Side-chain swaps in a minibinder against an OmpR/PhoB-type domain

The target was an OmpR/PhoB-type domain-containing protein from Yersiniaceae.

Target sequence: MDVTSQFKYVAARITKAGESGLLLFGYIINDEYQVDIKSSSVIKLYNTIEYPHQGEERFTNYLRLRETMLRLLTYLLAHASCGYVSNQELLVQVWENHNLSSSTTRLTQVISELKARLSKIGIADDFIKSSRGKGYTLRGASVTPLYIKKI

Starting binder sequence: MKKYYIVVEVEFENGYIARGVVYKEDDEYIYANAFYVDDDKVYYIKLIFDKDGKLLYMAVFELKQ

Modelled complex:
């Protein structure tokens, strides 16, 4: 629904690559999805000037993720695009370093839930790949971090 | 050489800053999207800038989940 009249902007700007400004705010996945860290959202991109058509009711248009699940996703986006991140690294970085208890069973459960959530927005089941003894990888996907100028 | 995106921001009267990326540029215009995320809603923002970076067009759409 077009709701433009409800929003009043005061400024708009374009930030070119190569400018200083090193606050990570999100990621682009496969040129099709934007991850927004602050709002814990994954949003389908529609790269047209027309209103995003949502007549394909097969997929949702956005997801909200709880804190631990977002942390798991963003860690994989940051560290698993070219290789594997081990189960142990994920247990430490996603749970233990945030004062949460962890287990391999818990990791497997959250990975399975994350894959199911991502499939609702149209991200393929094999976006997160696993290999026994190696952990998890996003190899084969295009993952691009998004940075903004730090105030 | 790494892939990168040109980032856009729109600041609203209430202090919220919507962020997104340029997806197209032609001889006259720069085309981008941004998102305004509320507690219970996500708004998709369509943007067109001139080549000097001045915003010429903004449309805001409430996304259905």
């Amino acid at each position: 629904m077009d709701v433009t009249s409800q929003f009043k902007y005061v400024a708009a700007r374009i930030t070119k690559a190569g400018e200083s400004g090193l606050l990570l705010f999100g990621y682009i996945i496969n040129d099709e999805y934007q991850v927004d860290i602050k709002s814990s959202s994954v949003i389908k991109l529609y790269n047209t000037i027309e209103y995003p058509h949502q007549g394909e009711e097969r997929f949702t248009n956005y997801l909200r993720l709880r804190e631990t699940m977002l942390r798991l996703l963003t860690y994989l986006l940051a560290h698993a695009s070219c290789g594997y991140v081990s189960n142990q690294e994920l247990l430490v970085q996603v749970w233990e370093n945030h004062n949460l208890s962890s287990s391999t069973t818990r990791l497997t459960q959250v990975i399975s839930e994350l894959k199911a959530r991502l499939s609702k927005i149209g991200i393929a089941d094999d976006f997160i790949k696993s290999s026994r003894g190696k952990g998890y990888t996003l190899r084969g996907a295009s993952v691009t971090p998004l940075y903004i100028k730090k105030i | 050489m790494k892939k990168y995106y040109i980032v856009v921001e729109v600041e609203f009267e209430n202090g919220y800053i919507a962020r997104g990326v340029v997806y197209k540029e032609d001889d006259e215009y720069i085309y981008a999207n941004a998102f305004y995320v509320d507690d219970d809603k996500v708004y998709y923002i369509k943007l067109i800038f001139d080549k000097d970076g001045k915003l010429l067009y903004m449309a805001v759409f409430e996304l259905k989940q």

All structures and binding outcomes reported here were computed, not measured.

The first variant combined N33L, V37T and E62L. Binder Asn33 had hydrogen-bonded to target Tyr46 and Asn47, Val37 had touched target Ser39, and Glu62 had paired its backbone with target Met1. The variant was predicted to bind far worse. Leu62 kept its pairing, but Thr37 made little contact, and Leu33 lay against target Leu45 and Thr48. Losing the asparagine's hydrogen bonds may have contributed.

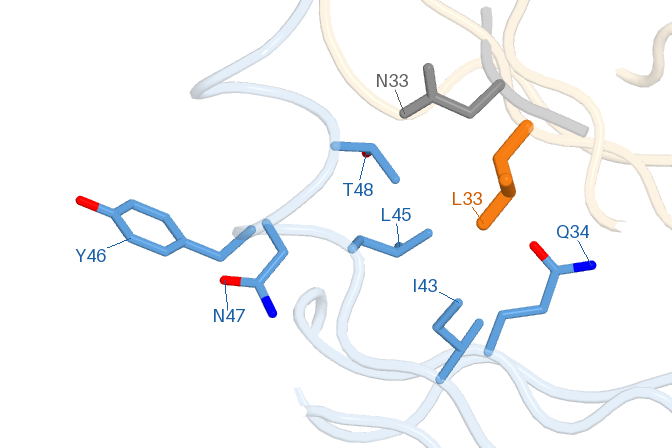
N33L near target Leu45, Tyr46, Asn47 and Thr48, with the old side chain gray, the new one orange and target residues blue. In every panel, a dashed line is a polar contact in that particular model; the discussion ignores those that don't recur across predictions.

Next came E11P, E13L and F61M. Binder Glu11 and Glu13 had made backbone hydrogen bonds with target Val10, Ala11 and Lys8, while Phe61 had contacted target Met1, Asp2 and Tyr51. The predicted effect was strongly negative, and the binder could not be placed reliably. Proline lacks a backbone NH and may have broken the strand pairing, though it was not tested alone.

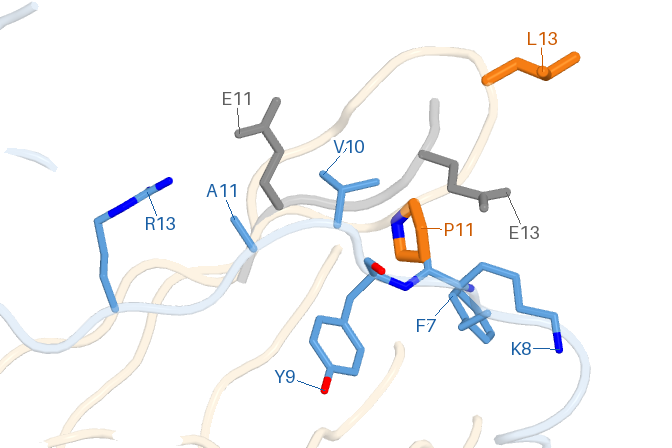
E11P and E13L, overlaid on the earlier design's pose, near target Lys8, Val10, Ala11 and Arg13.

I6D changed a binder loop residue that had only grazed target Ile14 and Thr15. The predicted effect was neutral. Asp6 formed a salt bridge with target Lys16 and a hydrogen bond to the backbone of target Ala17, gains perhaps offset by the cost of drawing charged groups out of water.

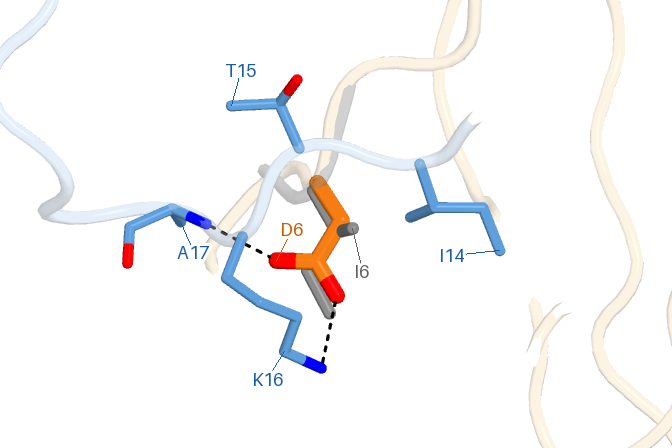
I6D beside target Ile14, Thr15, Lys16 and Ala17.

F12L replaced a ring in the binder's first strand that had rested against target Phe7, Lys8 and Tyr9. This variant was inferior by the score. Leu12 still reached both target aromatics, but the smaller side chain probably covered them less well.

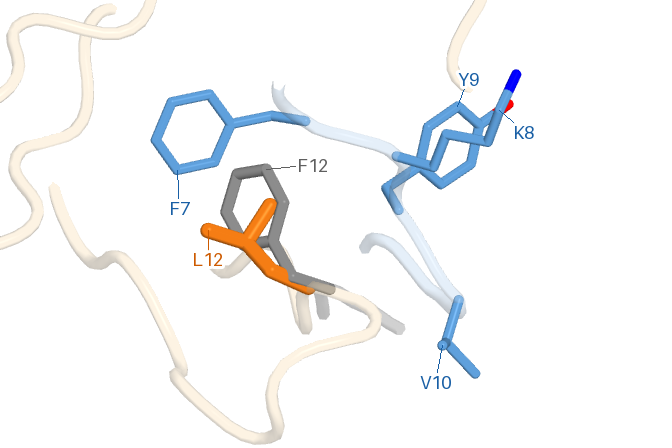
F12L beside target Phe7, Lys8 and Tyr9.

In the binder's third strand, F35N altered a residue that had contacted target Gln34, Ile43 and Leu45. The variant was predicted to bind much worse. Of those partners, Asn35 retained only Ile43. A small polar amide was probably a poor cover for this largely hydrophobic patch.

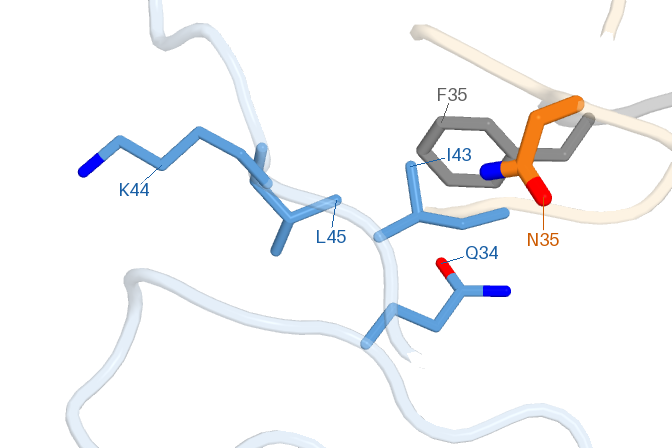
F35N near target Gln34, Ile43 and Leu45.

E9T, K46I and K64E were tried together. Binder Glu9 had formed a salt bridge with target Arg13, Lys46 had hydrogen-bonded to the target backbone at Tyr46 and Thr48, and Lys64 had made a backbone hydrogen bond to target Asn61. Predicted binding was about unchanged. Thr9, Ile46 and Glu64 touched target Ile148, Ile49 and Gln54, respectively, possibly compensating for the lost polar interactions.

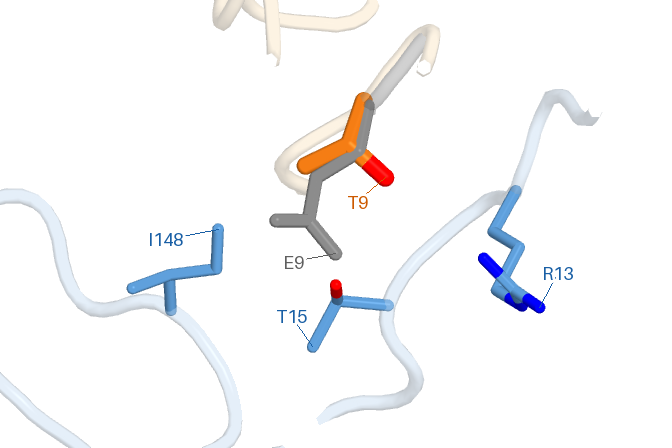
E9T near target Arg13, Thr15 and Ile148.

Another variant carried E13D, Y23Q and Y44F. Binder Glu13 had lain against target Lys8 and Val10, Tyr23 against target Asn47 and Thr48, and Tyr44 against target Tyr46 and Pro52. The predicted effect was negative. Asp13 kept only its backbone pairing, Gln23 made little contact, and Phe44, lacking the hydroxyl that had bonded to the target backbone, shifted to target Ile49. Any of these losses could have been responsible.

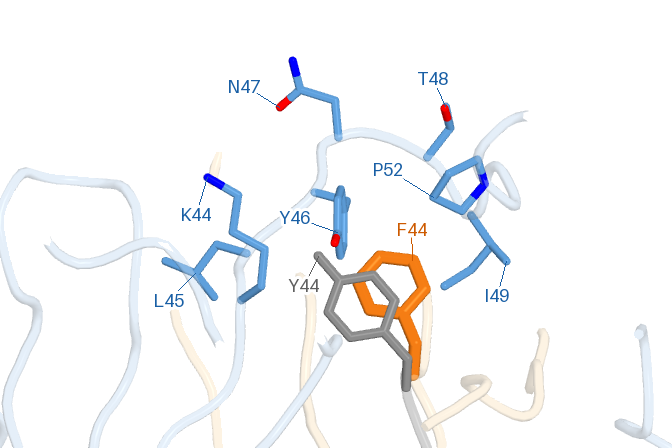
Y44F near target Tyr46, Ile49 and Pro52.

I6D was then combined with Y44E and F61Y. Binder Ile6 had made little contact, Tyr44 had engaged target Tyr46 and Pro52, and Phe61 had touched target Met1, Asp2 and Tyr51. The variant was predicted to bind better and became the running best, carrying all three swaps forward. Asp6 again bridged to target Lys16, but Glu44 only brushed the old partners and Tyr61 kept just target Asp2. As I6D alone had been neutral, the contacts did not explain the gain.

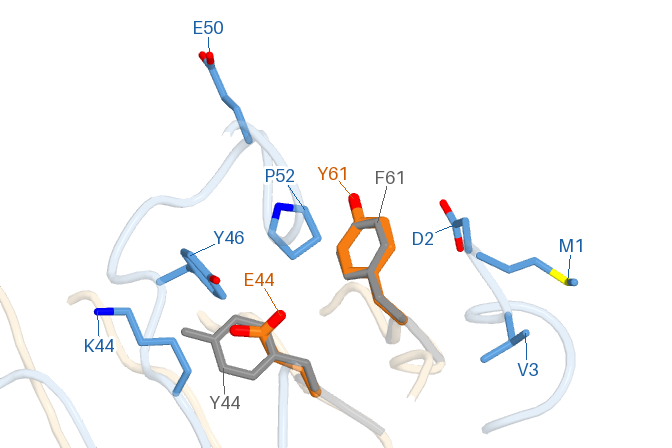
F61Y and Y44E near target Met1, Asp2, Tyr46 and Pro52.

F49L shrank a residue in the binder's fourth strand that had contacted target Ala12 and Ile14. The variant was level with the running best by the score. Leu49 touched only Ala12, suggesting that this hydrophobic site did not require a ring.

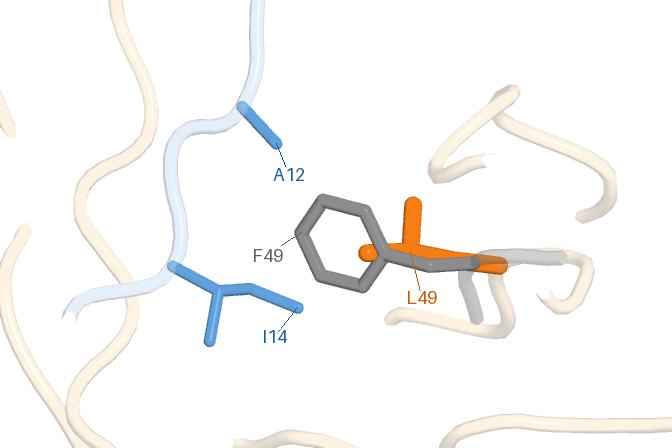
F49L beside target Ala12 and Ile14.

V7M, E44F and L47F followed. Binder Val7 had sat against target Phe25 and Ile148, whereas Glu44 and Leu47 had scarcely reached the target. The predicted effect was strongly negative. Met7 exchanged target Phe25 for Tyr147, Phe44 met target Ile43 and Phe59, and Phe47 found no stable partner. The added bulk may have shifted the interface, since binder Arg19 and Asn33 also lost hydrogen bonds.

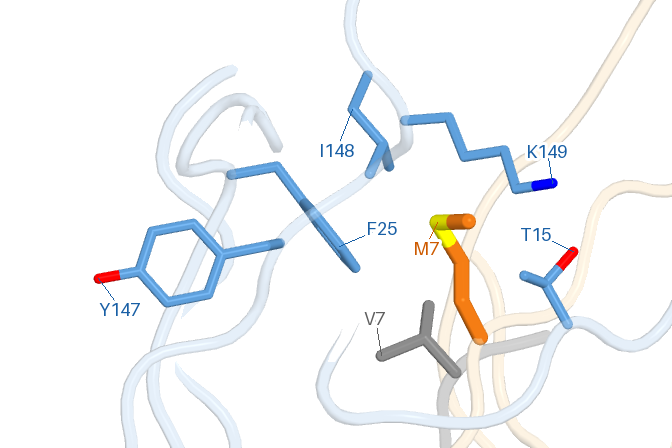
V7M near target Thr15, Phe25, Tyr147 and Ile148.

V42F enlarged a binder residue that had touched target Ile43 and Tyr62. Predicted binding stayed about the same. Phe42 kept target Tyr62 and reached Ser41 and Arg64 in place of Ile43, apparently an even trade.

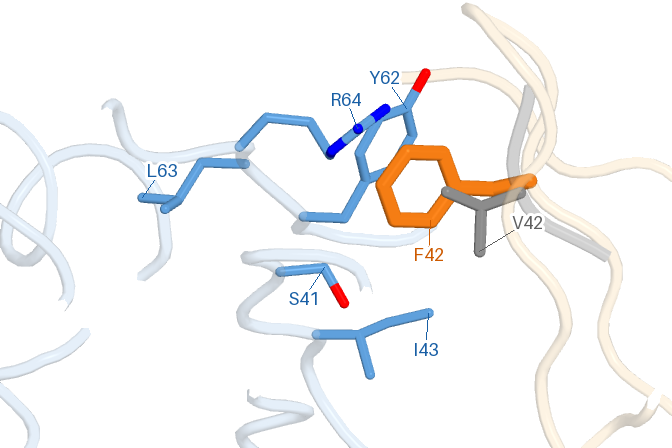
V42F among target Ser41, Ile43, Tyr62 and Arg64.

V7T put a hydroxyl on binder Val7, which had paired its backbone with target Thr15 and contacted target Phe25 and Ile148. The variant was superior by the score and became the running best. Thr7 kept the pairing, touched target Phe25, Leu146 and Tyr147, and hydrogen-bonded to the Tyr147 backbone. Threonine probably suited the site by adding a polar bond while retaining valine's compact, strand-favoring shape. Elsewhere, binder Arg19 gained a salt bridge with target Asp36.

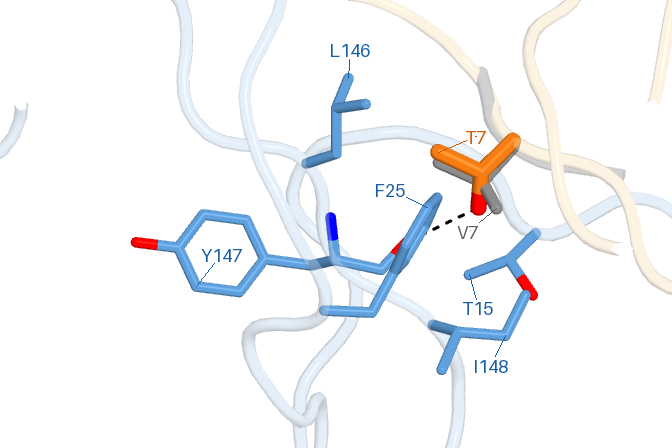
V7T near target Thr15, Phe25, Leu146 and Tyr147.

E13R, F49Y and K64R were applied next. Binder Glu13 had contacted target Lys8 and Val10, Phe49 had covered target Ala12 and Ile14, and Lys64 in the running best had formed a salt bridge with target Glu57. The variant was predicted to bind worse. Arg13 kept the same contacts but put a positive charge near target Lys8, Tyr49 lost target Ala12, and Arg64 lost the bridge. Each was a plausible cost.

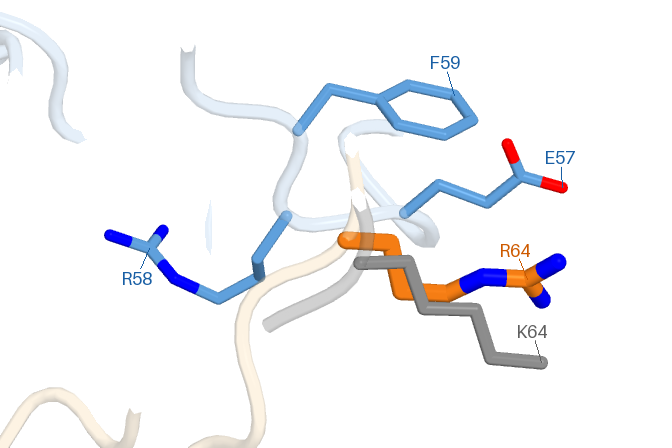
K64R beside target Glu57, Arg58 and Phe59.

F12L was paired with N33E and G53Y. Binder Phe12 had touched target Phe7 and Tyr9, Asn33 had bonded to the backbone of target Tyr46, and Gly53 had skimmed target Ile14. The result was inferior by the score. Leu12 kept only target Phe7, Glu33 bonded to the backbone of target Asn47 instead, and Tyr53 rested on target Ile14. Given its earlier result alone, F12L probably contributed.

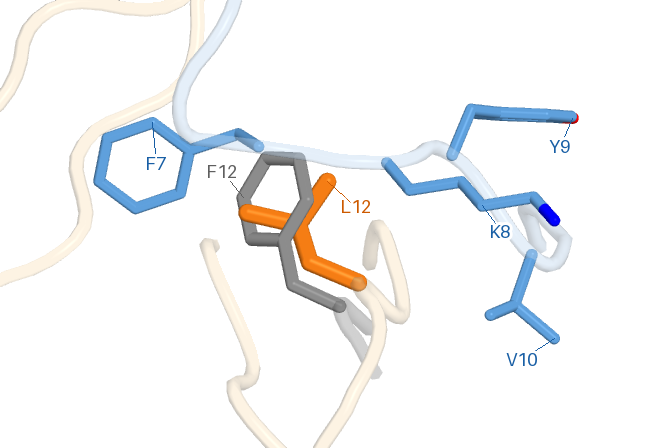
F12L near target Phe7, Lys8, Tyr9 and Val10.

V42F was retested on the running best, where binder Val42 had touched only target Tyr62. The predicted effect was again neutral. Phe42 added contacts with target Ser41 and Arg64, suggesting that the site had room for a ring but did not reward it.

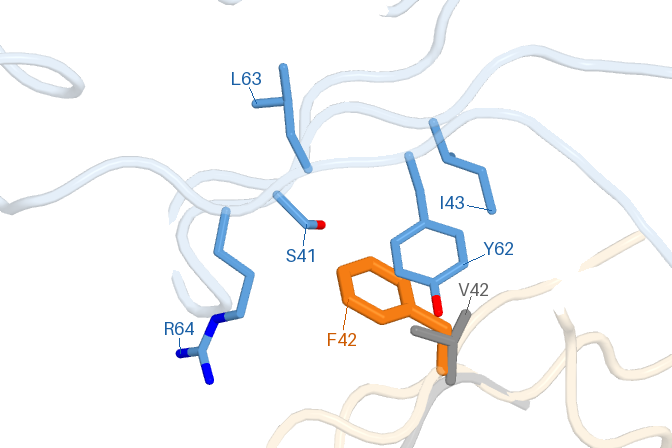
V42F near target Ser41, Tyr62 and Arg64.

Y61F restored the original residue where binder Tyr61 had contacted target Asp2, Tyr51 and Pro52. Predicted binding hardly changed. Phe61 kept those partners and added target Arg58, so the hydroxyl appeared dispensable. This hinted that Y44E mattered to the earlier gain, as did a salt bridge from binder Glu44 to target Arg58 in the running best, but that swap was never isolated.

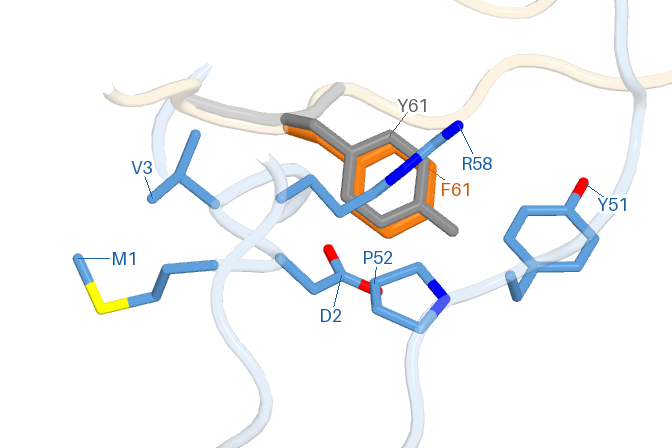
Y61F among target Asp2, Tyr51, Pro52 and Arg58.

T7M was combined with V42L and L63V. Binder Thr7 had hydrogen-bonded to target Tyr147, Val42 had touched target Tyr62, and Leu63 had contacted target Arg58 and Thr60. The predicted effect was negative. Met7 lost the hydrogen bond and contact with target Leu146, Leu42 added target Ile43, and Val63 moved to target Asn61. Removing the threonine was a likely contributor, given its earlier benefit.

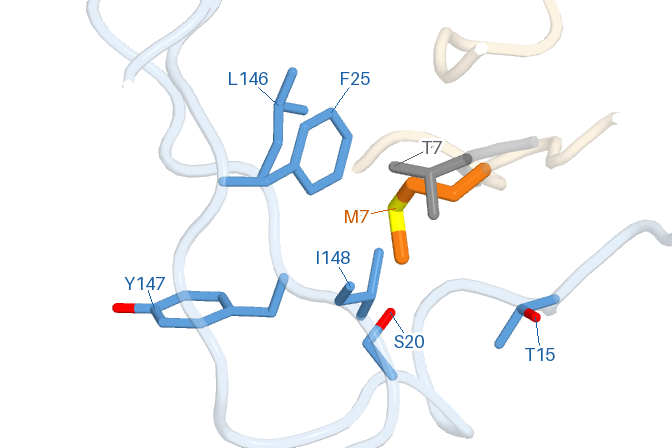
T7M near target Thr15, Phe25, Leu146 and Tyr147.

The best design overall carried I6D, V7T, Y44E and F61Y. It was predicted to bind better than the start, with a confidently modelled interface.

Final binder sequence: MKKYYDTVEVEFENGYIARGVVYKEDDEYIYANAFYVDDDKVYEIKLIFDKDGKLLYMAVYELKQ

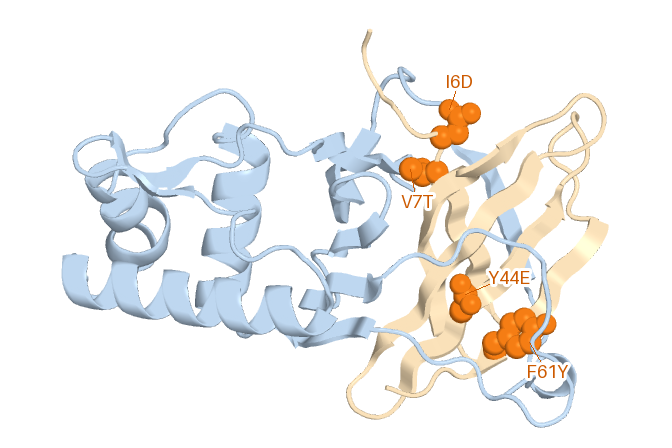
The final complex, with the target pale blue, the binder pale orange and the side chains that differ from the start as orange spheres.

For this target, the predictions favored a binder that paired backbones along two stretches: binder positions 7 to 13 with target Lys8 to Thr15, and binder positions 60 and 62 with target Met1 to Thr4. Among binder side chains, the clearest preferences were threonine at 7, within bonding reach of the target Tyr147 backbone, phenylalanine at 12 against target Phe7 and Tyr9, and phenylalanine at 35 over target Ile43 and Leu45. Acidic residues at binder positions 6 and 44 complemented target Lys16 and Arg58, although the first was neutral alone and the second was only tested in combination. The binder tolerated valine or phenylalanine at 42, phenylalanine or leucine at 49, and either phenylalanine or tyrosine at 61.

The predictions argued against leucine at binder position 12 and asparagine at 35. Less certainly, because these swaps came in groups, they disfavored methionine at 7, proline in the pairing strand, and replacement of binder Asn33 or Glu13.